Nanobody design against small ribosomal subunit protein bS20

The target was small ribosomal subunit protein bS20 from the Bacteroidota/Chlorobiota group.

Target sequence: MPQHKSAAKRVRQDARRRLRNRQHKLRVRTMMKDLEGLTDRAAAEAKLNDVKAQLDRMATRRIIHPNKAANIKSALEQHVQSID

Starting nanobody, numbered sequentially rather than by an antibody scheme: QVQLQESGGGLVQAGGSLRLSCTTSGFTDLIMYYSWFRQAPGEEREFVGAISVDDGSTDYADSVKGRFTISRDNAKNTFYLQMNSLKTEDTAVYYCAAAYGSRRLIPDPKLYQYWGQGTQVTVSS

Predicted complex (target, then binder):
């Protein structure tokens, strides 16, 4: 009986964590799409900083692996550098 | 973390058809584009086409437009290259690839962080 109550609590906590993680991933994906649409270099650089901050926050919270965050940041930097 | 595996390559006569598959696995949540490239001996990797994860839109190199079609089956974590009306100049190793952005750089192989190992397609006359 005590082990059964602990399992139920773990299931609820896991579900809430998965929802929060999904929301963070959806947010950063939206920010990445917004960045892709910017044609002004200065606006894109400002948005890139916002996206990097979100990726770093997600890495600190272990929502994504730090290596994944670094790979994404590198790809987005290449995008911004391609804007004339 | 993201793994790509091509299959379906082989020998085919000119005018024939072949379908390549690329199975994806791992952490794909933030991938925005999947693409096919090809490489003939002594040449650089050449863009063939791409599909957007968000809306399923496709882009193709002029050399394959109208003959090749990219599609995706999300339930199977797989995307495909249907190749029709094959020519001897389509002979190459075909690679699938995945990228986090950008639409402007889709034809540039330097954009892609993840690559399959390649599958040989040989078109005989």
């Amino acid at each position: 009986m005590p082990q059964h109550k602990s399992a139920a609590k773990r299931v609820r906590q896991d579900a809430r964590r998965r929802l929060r993680n999904r929301q963070h991933k959806l947010r950063v994906r939206t920010m990445m799409k917004d960045l892709e649409g910017l044609t002004d270099r200065a606006a894109a650089e400002a948005k890139l900083n916002d996206v990097k901050a979100q990726l770093d926050r997600m890495a600190t919270r272990r929502i994504i692996h730090p290596n994944k965050a670094a790979n994404i940041k590198s790809a987005l930097e290449q995008h911004v550098q391609s804007i004339d | 973390q993201v793994q790509l595996q091509e299959s379906g390559g082989g020998l085919v006569q000119a005018g024939g058809s072949l379908r390549l598959s690329c199975t994806t696995s791992g952490f794909t949540d933030l991938i925005m584009y999947y693409s096919w490239f090809r490489q003939a001996p002594g040449e650089e990797r050449e863009f063939v086409g791409a599909i957007s994860v968000d809306d399923g839109s496709t882009d193709y190199a002029d050399s394959v437009k109208g003959r090749f079609t990219i599609s995706r089956d999300n339930a199977k974590n797989t995307f495909y290259l249907q190749m029709n009306s094959l020519k001897t100049e389509d002979t190459a190793v075909y690679y699938c690839a995945a990228a986090y952005g950008s639409r402007r750089l889709i034809p540039d192989p330097k954009l892609y962080q993840y690559w399959g190992q390649g599958t040989q397609v040989t078109v005989s006359s």

Every structure and outcome here was a computed prediction, not a laboratory measurement.

Round 1. With p.Met32Ile/p.Asp54Leu/p.Leu105Asp, the binder was expected to bind less tightly than the starting design, which remained the baseline. Binder Met32 in CDR1 had rested against target Met32 and Lys33, Asp54 in CDR2 had formed salt bridges with target Arg29 and Lys33, and Leu105 in CDR3 had touched target Ser82. Leucine cannot form salt bridges, a plausible cost, but the variant could not be placed reliably and the edits' effects could not be separated.

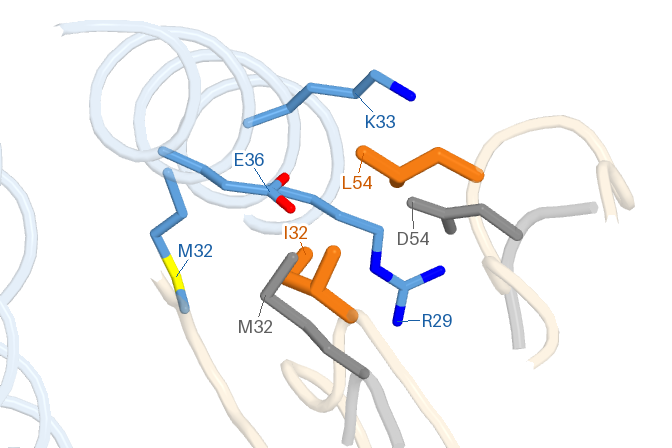
Binder edits p.Met32Ile/p.Asp54Leu, with old side chains gray, new ones orange, and target Arg29, Met32, Lys33 and Glu36 blue. Here and below, any dashes link polar atoms that lie close in one sampled model; the description keeps to bonds found in a majority of the models.

Round 2. The CDR1 edits p.Phe27Arg/p.Leu30Asp/p.Ile31Pro were predicted to be affinity-reducing. Binder Phe27 had packed against target Lys25, Ile64 and Lys68, Leu30 against target Val28 and Ile72, and Ile31 had made a backbone hydrogen bond to target Arg29. No dependable pose emerged. Charges may have spoiled the nonpolar packing, and proline may have disturbed the backbone.

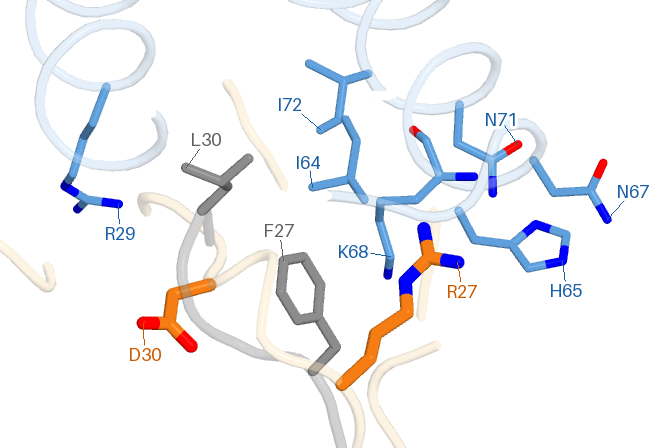
Binder edits p.Phe27Arg/p.Leu30Asp, overlaid on the earlier pose, near target Arg29, Ile64, Lys68 and Ile72.

Round 3. With p.Met32Leu, the modelled binder appeared to bind less tightly. The binder's methionine had lain against target Met32 and Lys33, whereas the leucine variant's placement was uncertain. A flexible, unbranched chain may have suited that surface better than a branched one.

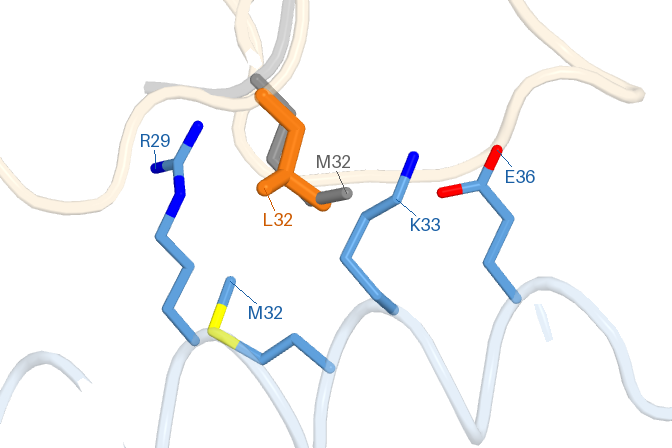
Binder edit p.Met32Leu beside target Arg29, Met32, Lys33 and Glu36.

Round 4. The p.Tyr100Trp variant was predicted to engage the target less strongly than the baseline did. Binder Tyr100 in CDR3 had covered target Lys68, Asn71, Ile72 and Ala75. Tryptophan gave no trustworthy pose; its larger ring may have fitted this helical surface poorly.

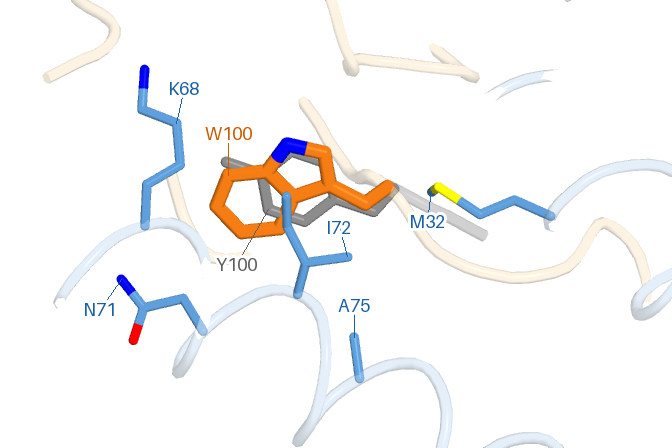
Binder edit p.Tyr100Trp with target Lys68, Asn71, Ile72 and Ala75.

Round 5. The edit p.Leu30Ile left the nanobody a weaker binder in the prediction. Binder Leu30 had reached target Val28 and Ile72, but the new contacts could not be assigned. Since the two side chains are isomers, shape probably mattered here as well as hydrophobicity.

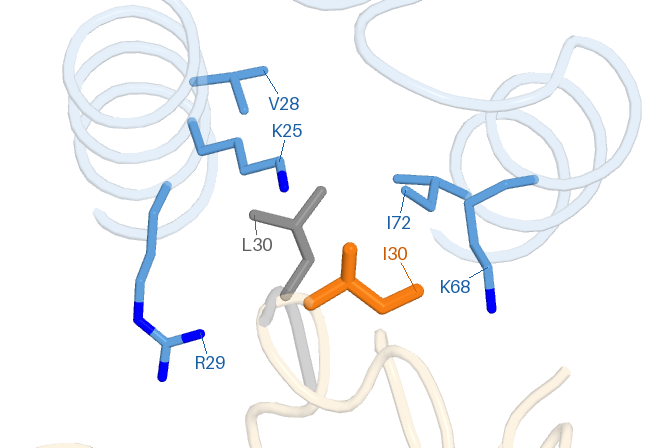
Binder edit p.Leu30Ile, overlaid on the earlier pose, near target Val28, Arg29 and Ile72.

Round 6. With p.Met32Pro/p.Ser102Ile/p.Leu111Phe, the binder was expected to bind far less tightly. In CDR3, Ser102 had hydrogen-bonded to target His79 and Leu111 had grazed target Gln78. Isoleucine removed a hydroxyl, while proline replaced the methionine lying on target Met32 and Lys33. Two loops may thus have suffered at once, although no reliable pose confirmed this.

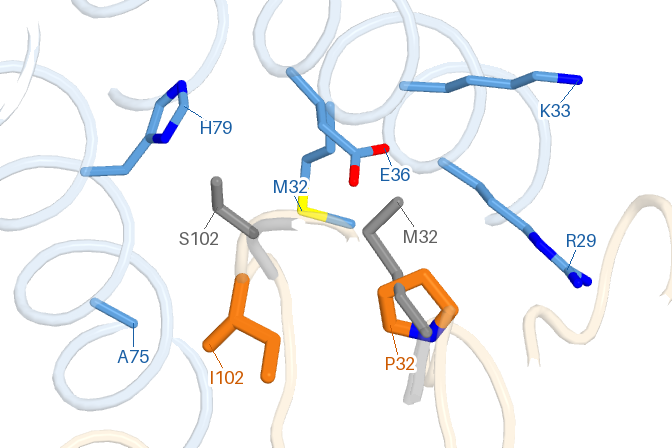
Binder edits p.Met32Pro/p.Ser102Ile with target Met32, Lys33, Glu36 and His79.

Round 7. The computed effect of p.Leu30Asp was affinity-reducing. This isolated one edit from round 2, and the binding geometry was again unresolved. Replacing leucine with a carboxylate beside target Val28 and Ile72 was probably costly, because nonpolar neighbours cannot compensate a charge for losing water.

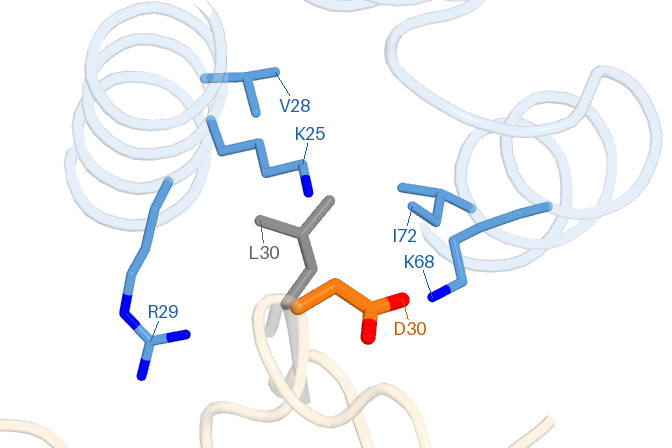
Binder edit p.Leu30Asp among target Lys25, Val28, Arg29, Lys68 and Ile72.

Round 8. With p.Gly101Ser, the modelled binder appeared to bind more tightly, and it became the baseline. Glycine at this CDR3 position had made no lasting contact, whereas serine touched and hydrogen-bonded to target His79, which plausibly explained the gain. Binder Met32 also picked up target Arg29, while binder Arg103 lost its backbone hydrogen bond to target Glu36.

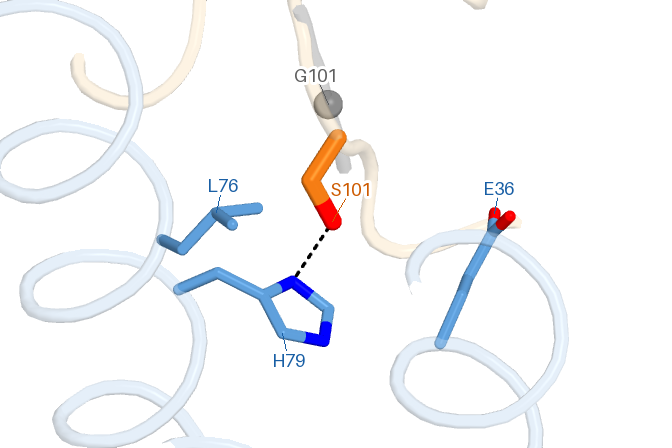
Binder edit p.Gly101Ser near target Glu36, Leu76 and His79.

Round 9. The p.Tyr100Asp/p.Ser101Gly/p.Leu111Tyr variant was predicted to engage the target less strongly than the baseline did. Binder Asp100 gained a salt bridge to target Lys68 and kept contact with target Ile72, but not Ala75. Binder Tyr111 hydrogen-bonded to target Gln78, while Gly101 gave up the bond to target His79. The new polar contacts apparently did not make up for losing the ring at binder position 100 and the serine beside it.

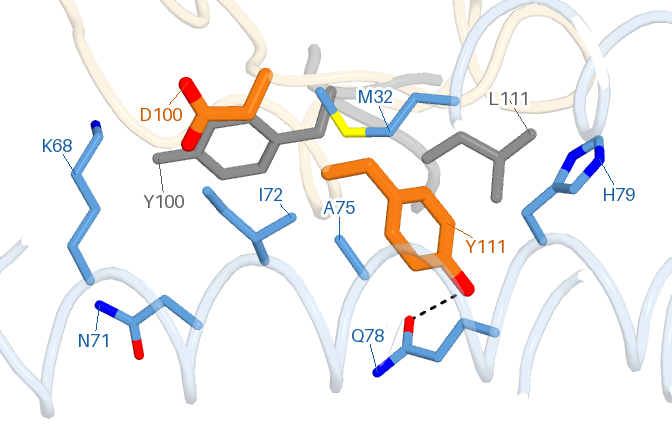
Binder edits p.Tyr100Asp/p.Leu111Tyr with target Lys68, Ile72, Ala75 and Gln78.

Round 10. The edits p.Leu30Phe/p.Pro107Arg/p.Asp108Asn made the nanobody a stronger predicted binder, and all three entered the baseline. Binder Leu30 had contacted target Val28, Arg29 and Ile72; phenylalanine kept these and added target Lys25, Met32 and Met58. Binder positions 107 and 108 in CDR3 had no persistent contacts before or after. Elsewhere, binder Arg104 and Tyr114 gained hydrogen bonds to target Ser82 and Asn71, respectively. The ring may have filled the space between target helices better, but it was not tested alone.

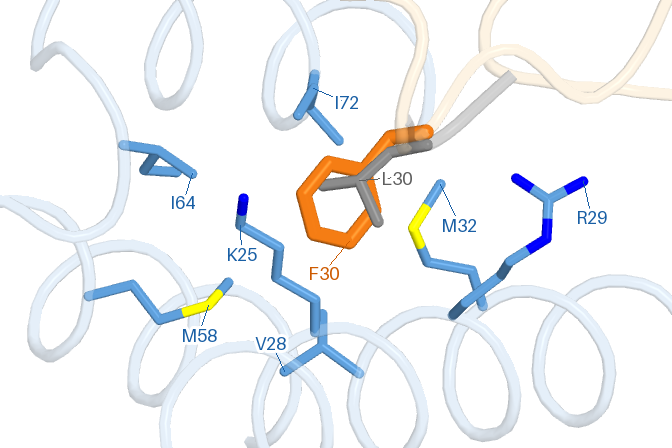
Binder edit p.Leu30Phe among target Lys25, Val28, Arg29, Met32, Met58 and Ile72.

Round 11. With p.Phe30Leu/p.Arg103His/p.Arg104Lys, the binder was expected to bind far less tightly. In CDR3, Arg103 had only brushed target Glu36, but Arg104 had lain along target His79 and Ile83 and hydrogen-bonded to target Ser82. The variant found no convincing pose. Losing the binder's Phe30 ring and the branched hydrogen-bonding group of its Arg104 could both have contributed.

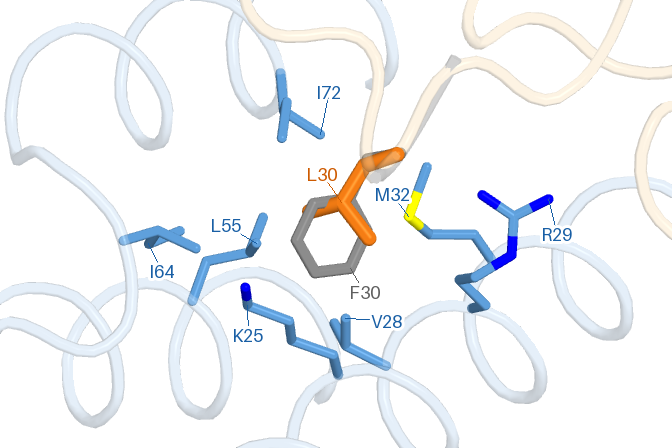
Binder edit p.Phe30Leu near target Val28, Met32, Leu55 and Ile72.

Round 12. On the updated baseline, p.Met32Leu was predicted to be affinity-reducing. Leucine touched target Arg29, Met32 and Lys33 just as methionine had, and binder Arg103 regained its backbone bond to target Glu36. The contacts did not explain the decline, though it agreed with round 3.

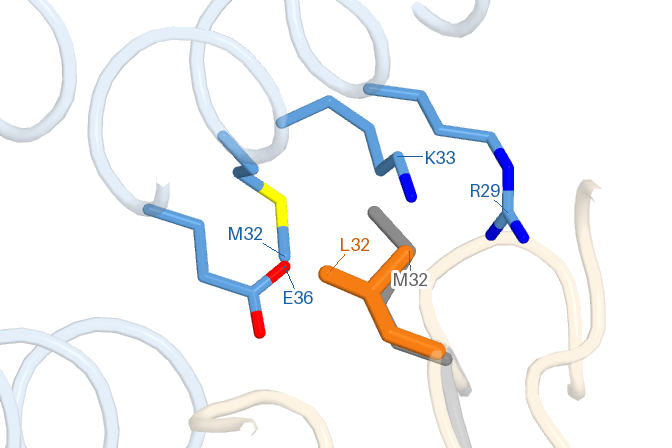
Binder edit p.Met32Leu with target Arg29, Met32, Lys33 and Glu36.

Round 13. With p.Met32Leu/p.Val53Ala/p.Gln113Asn, the modelled binder appeared to bind far less tightly. Binder Leu32 lost contact with target Met32, and position 53 in CDR2 only skimmed target Arg29 with either side chain. Binder Gln113 in CDR3 had hydrogen-bonded to the backbone of target Asn71, whereas the shorter asparagine merely grazed target Ala75. Bonds from binder Ser101 to target Glu36, its partner in this baseline, and from binder Tyr114 to target Asn71 also vanished. These losses may have compounded the cost of leucine.

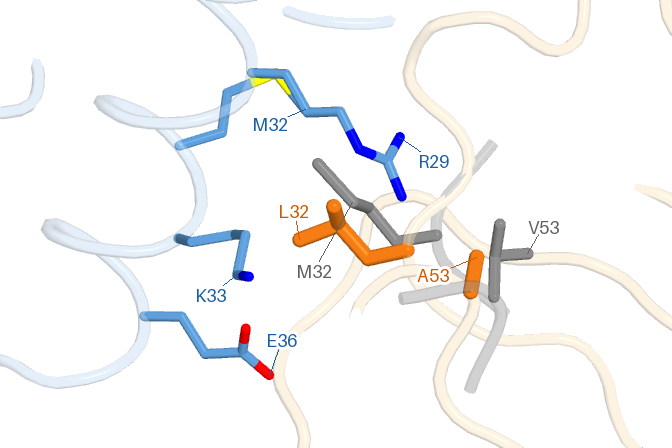
Binder edits p.Met32Leu/p.Val53Ala beside target Arg29, Met32, Lys33 and Glu36.

Round 14. The p.Phe30Leu/p.Ser101Gly/p.Asn108Asp variant was predicted to engage the target less strongly than the baseline did. All three edits restored starting residues. Binder Leu30 reached target Lys68 but lost target Met32 and Met58, Gly101 dropped the bond to target Glu36, and binder position 108 still made no stable contact. This was consistent with roles for both phenylalanine and serine, without separating them.

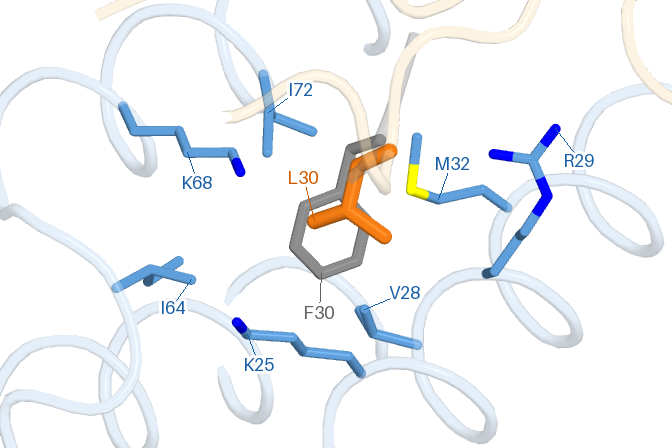
Binder edit p.Phe30Leu among target Val28, Met32, Lys68 and Ile72.

Round 15. The edits p.Tyr100Phe/p.Arg103Gln/p.Arg104Gln left the nanobody a far weaker binder in the prediction. Binder Tyr100, which had sat on target Asn71, Ile72 and Ala75, lost its hydroxyl. CDR3 also lost two positive charges, one near target Glu36 and one near target Ser82. Without a reliable pose the cause stayed open, although round 11 had also replaced both arginines and fallen steeply.

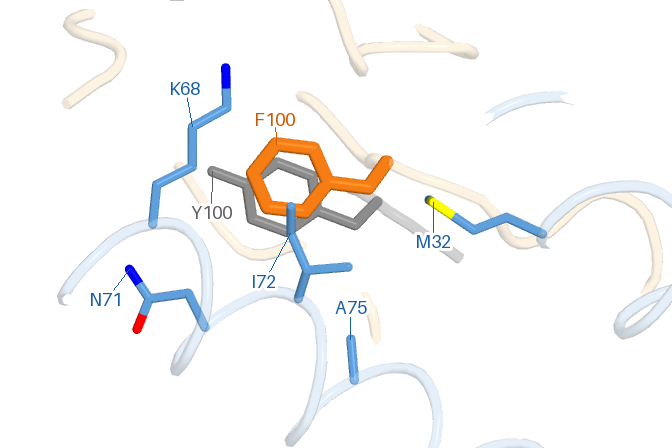
Binder edit p.Tyr100Phe with target Lys68, Asn71, Ile72 and Ala75.

Round 16. With p.Val53Ala/p.Leu111Tyr/p.Tyr112Gln, the binder was expected to bind more tightly, and all three edits were kept. Binder Leu111 had lacked a consistent contact in this baseline, whereas tyrosine lay against target Gln78. Binder Ala53 still only skimmed target Arg29, and binder position 112 had no regular partner before or after. Binder Arg103 regained its backbone bond to target Glu36, while binder Ser101 and Tyr114 lost their bonds to target Glu36 and Asn71. The tyrosine's broad ring may have helped, but it and the alanine had each appeared in a losing combination, so credit belonged to the set.

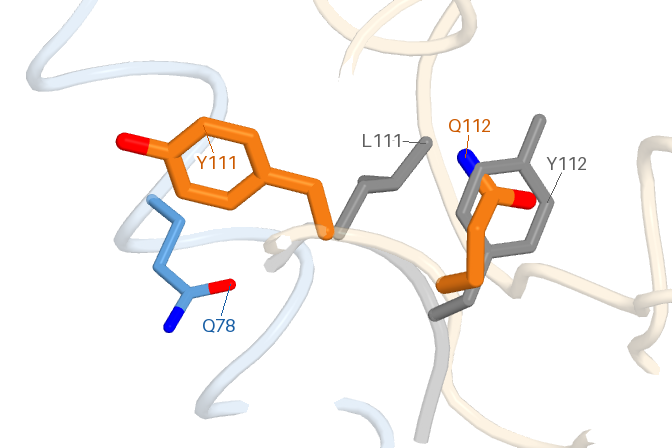
Binder edits p.Leu111Tyr/p.Tyr112Gln near target Gln78.

The round 16 design was the best overall and was predicted to bind far better than the start. It carried p.Leu30Phe/p.Val53Ala/p.Gly101Ser/p.Pro107Arg/p.Asp108Asn/p.Leu111Tyr/p.Tyr112Gln.

Final sequence: QVQLQESGGGLVQAGGSLRLSCTTSGFTDFIMYYSWFRQAPGEEREFVGAISADDGSTDYADSVKGRFTISRDNAKNTFYLQMNSLKTEDTAVYYCAAAYSSRRLIRNPKYQQYWGQGTQVTVSS

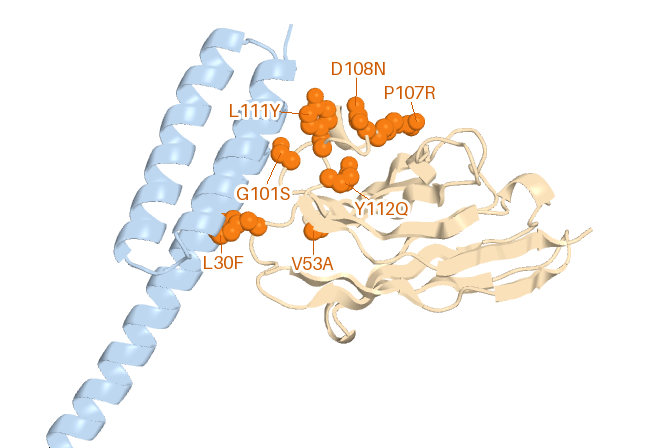
The final complex, with the target pale blue, the binder pale orange, and side chains that differ from the start as orange spheres.

In CDR1, the predictions favored nonpolar side chains of particular shapes: Phe30 reaching target Val28, Met32, Met58 and Ile72, Phe27 against target Lys25, Ile64 and Lys68, and flexible Met32 across target Arg29, Met32 and Lys33. Polar contacts accompanied them, with binder Asp29 pairing with target Lys25 and binder Tyr33 with target Glu36.

In CDR3, they favored Tyr100 along target Asn71, Ile72 and Ala75, small hydroxyl-bearing residues at 101 and 102 near target Glu36 and His79, Arg104 at target Ser82, and Leu105 and Tyr111 against target Gln78. Only binder Ser101 was shown to help on its own, and its hydrogen bonds did not persist in the final model.

The predictions disfavored aspartate or isoleucine at binder position 30, leucine at 32 and tryptophan at 100. Less certainly, because the edits came in groups, they argued against replacing binder Ser102, Gln113 or the Arg103 and Arg104 pair.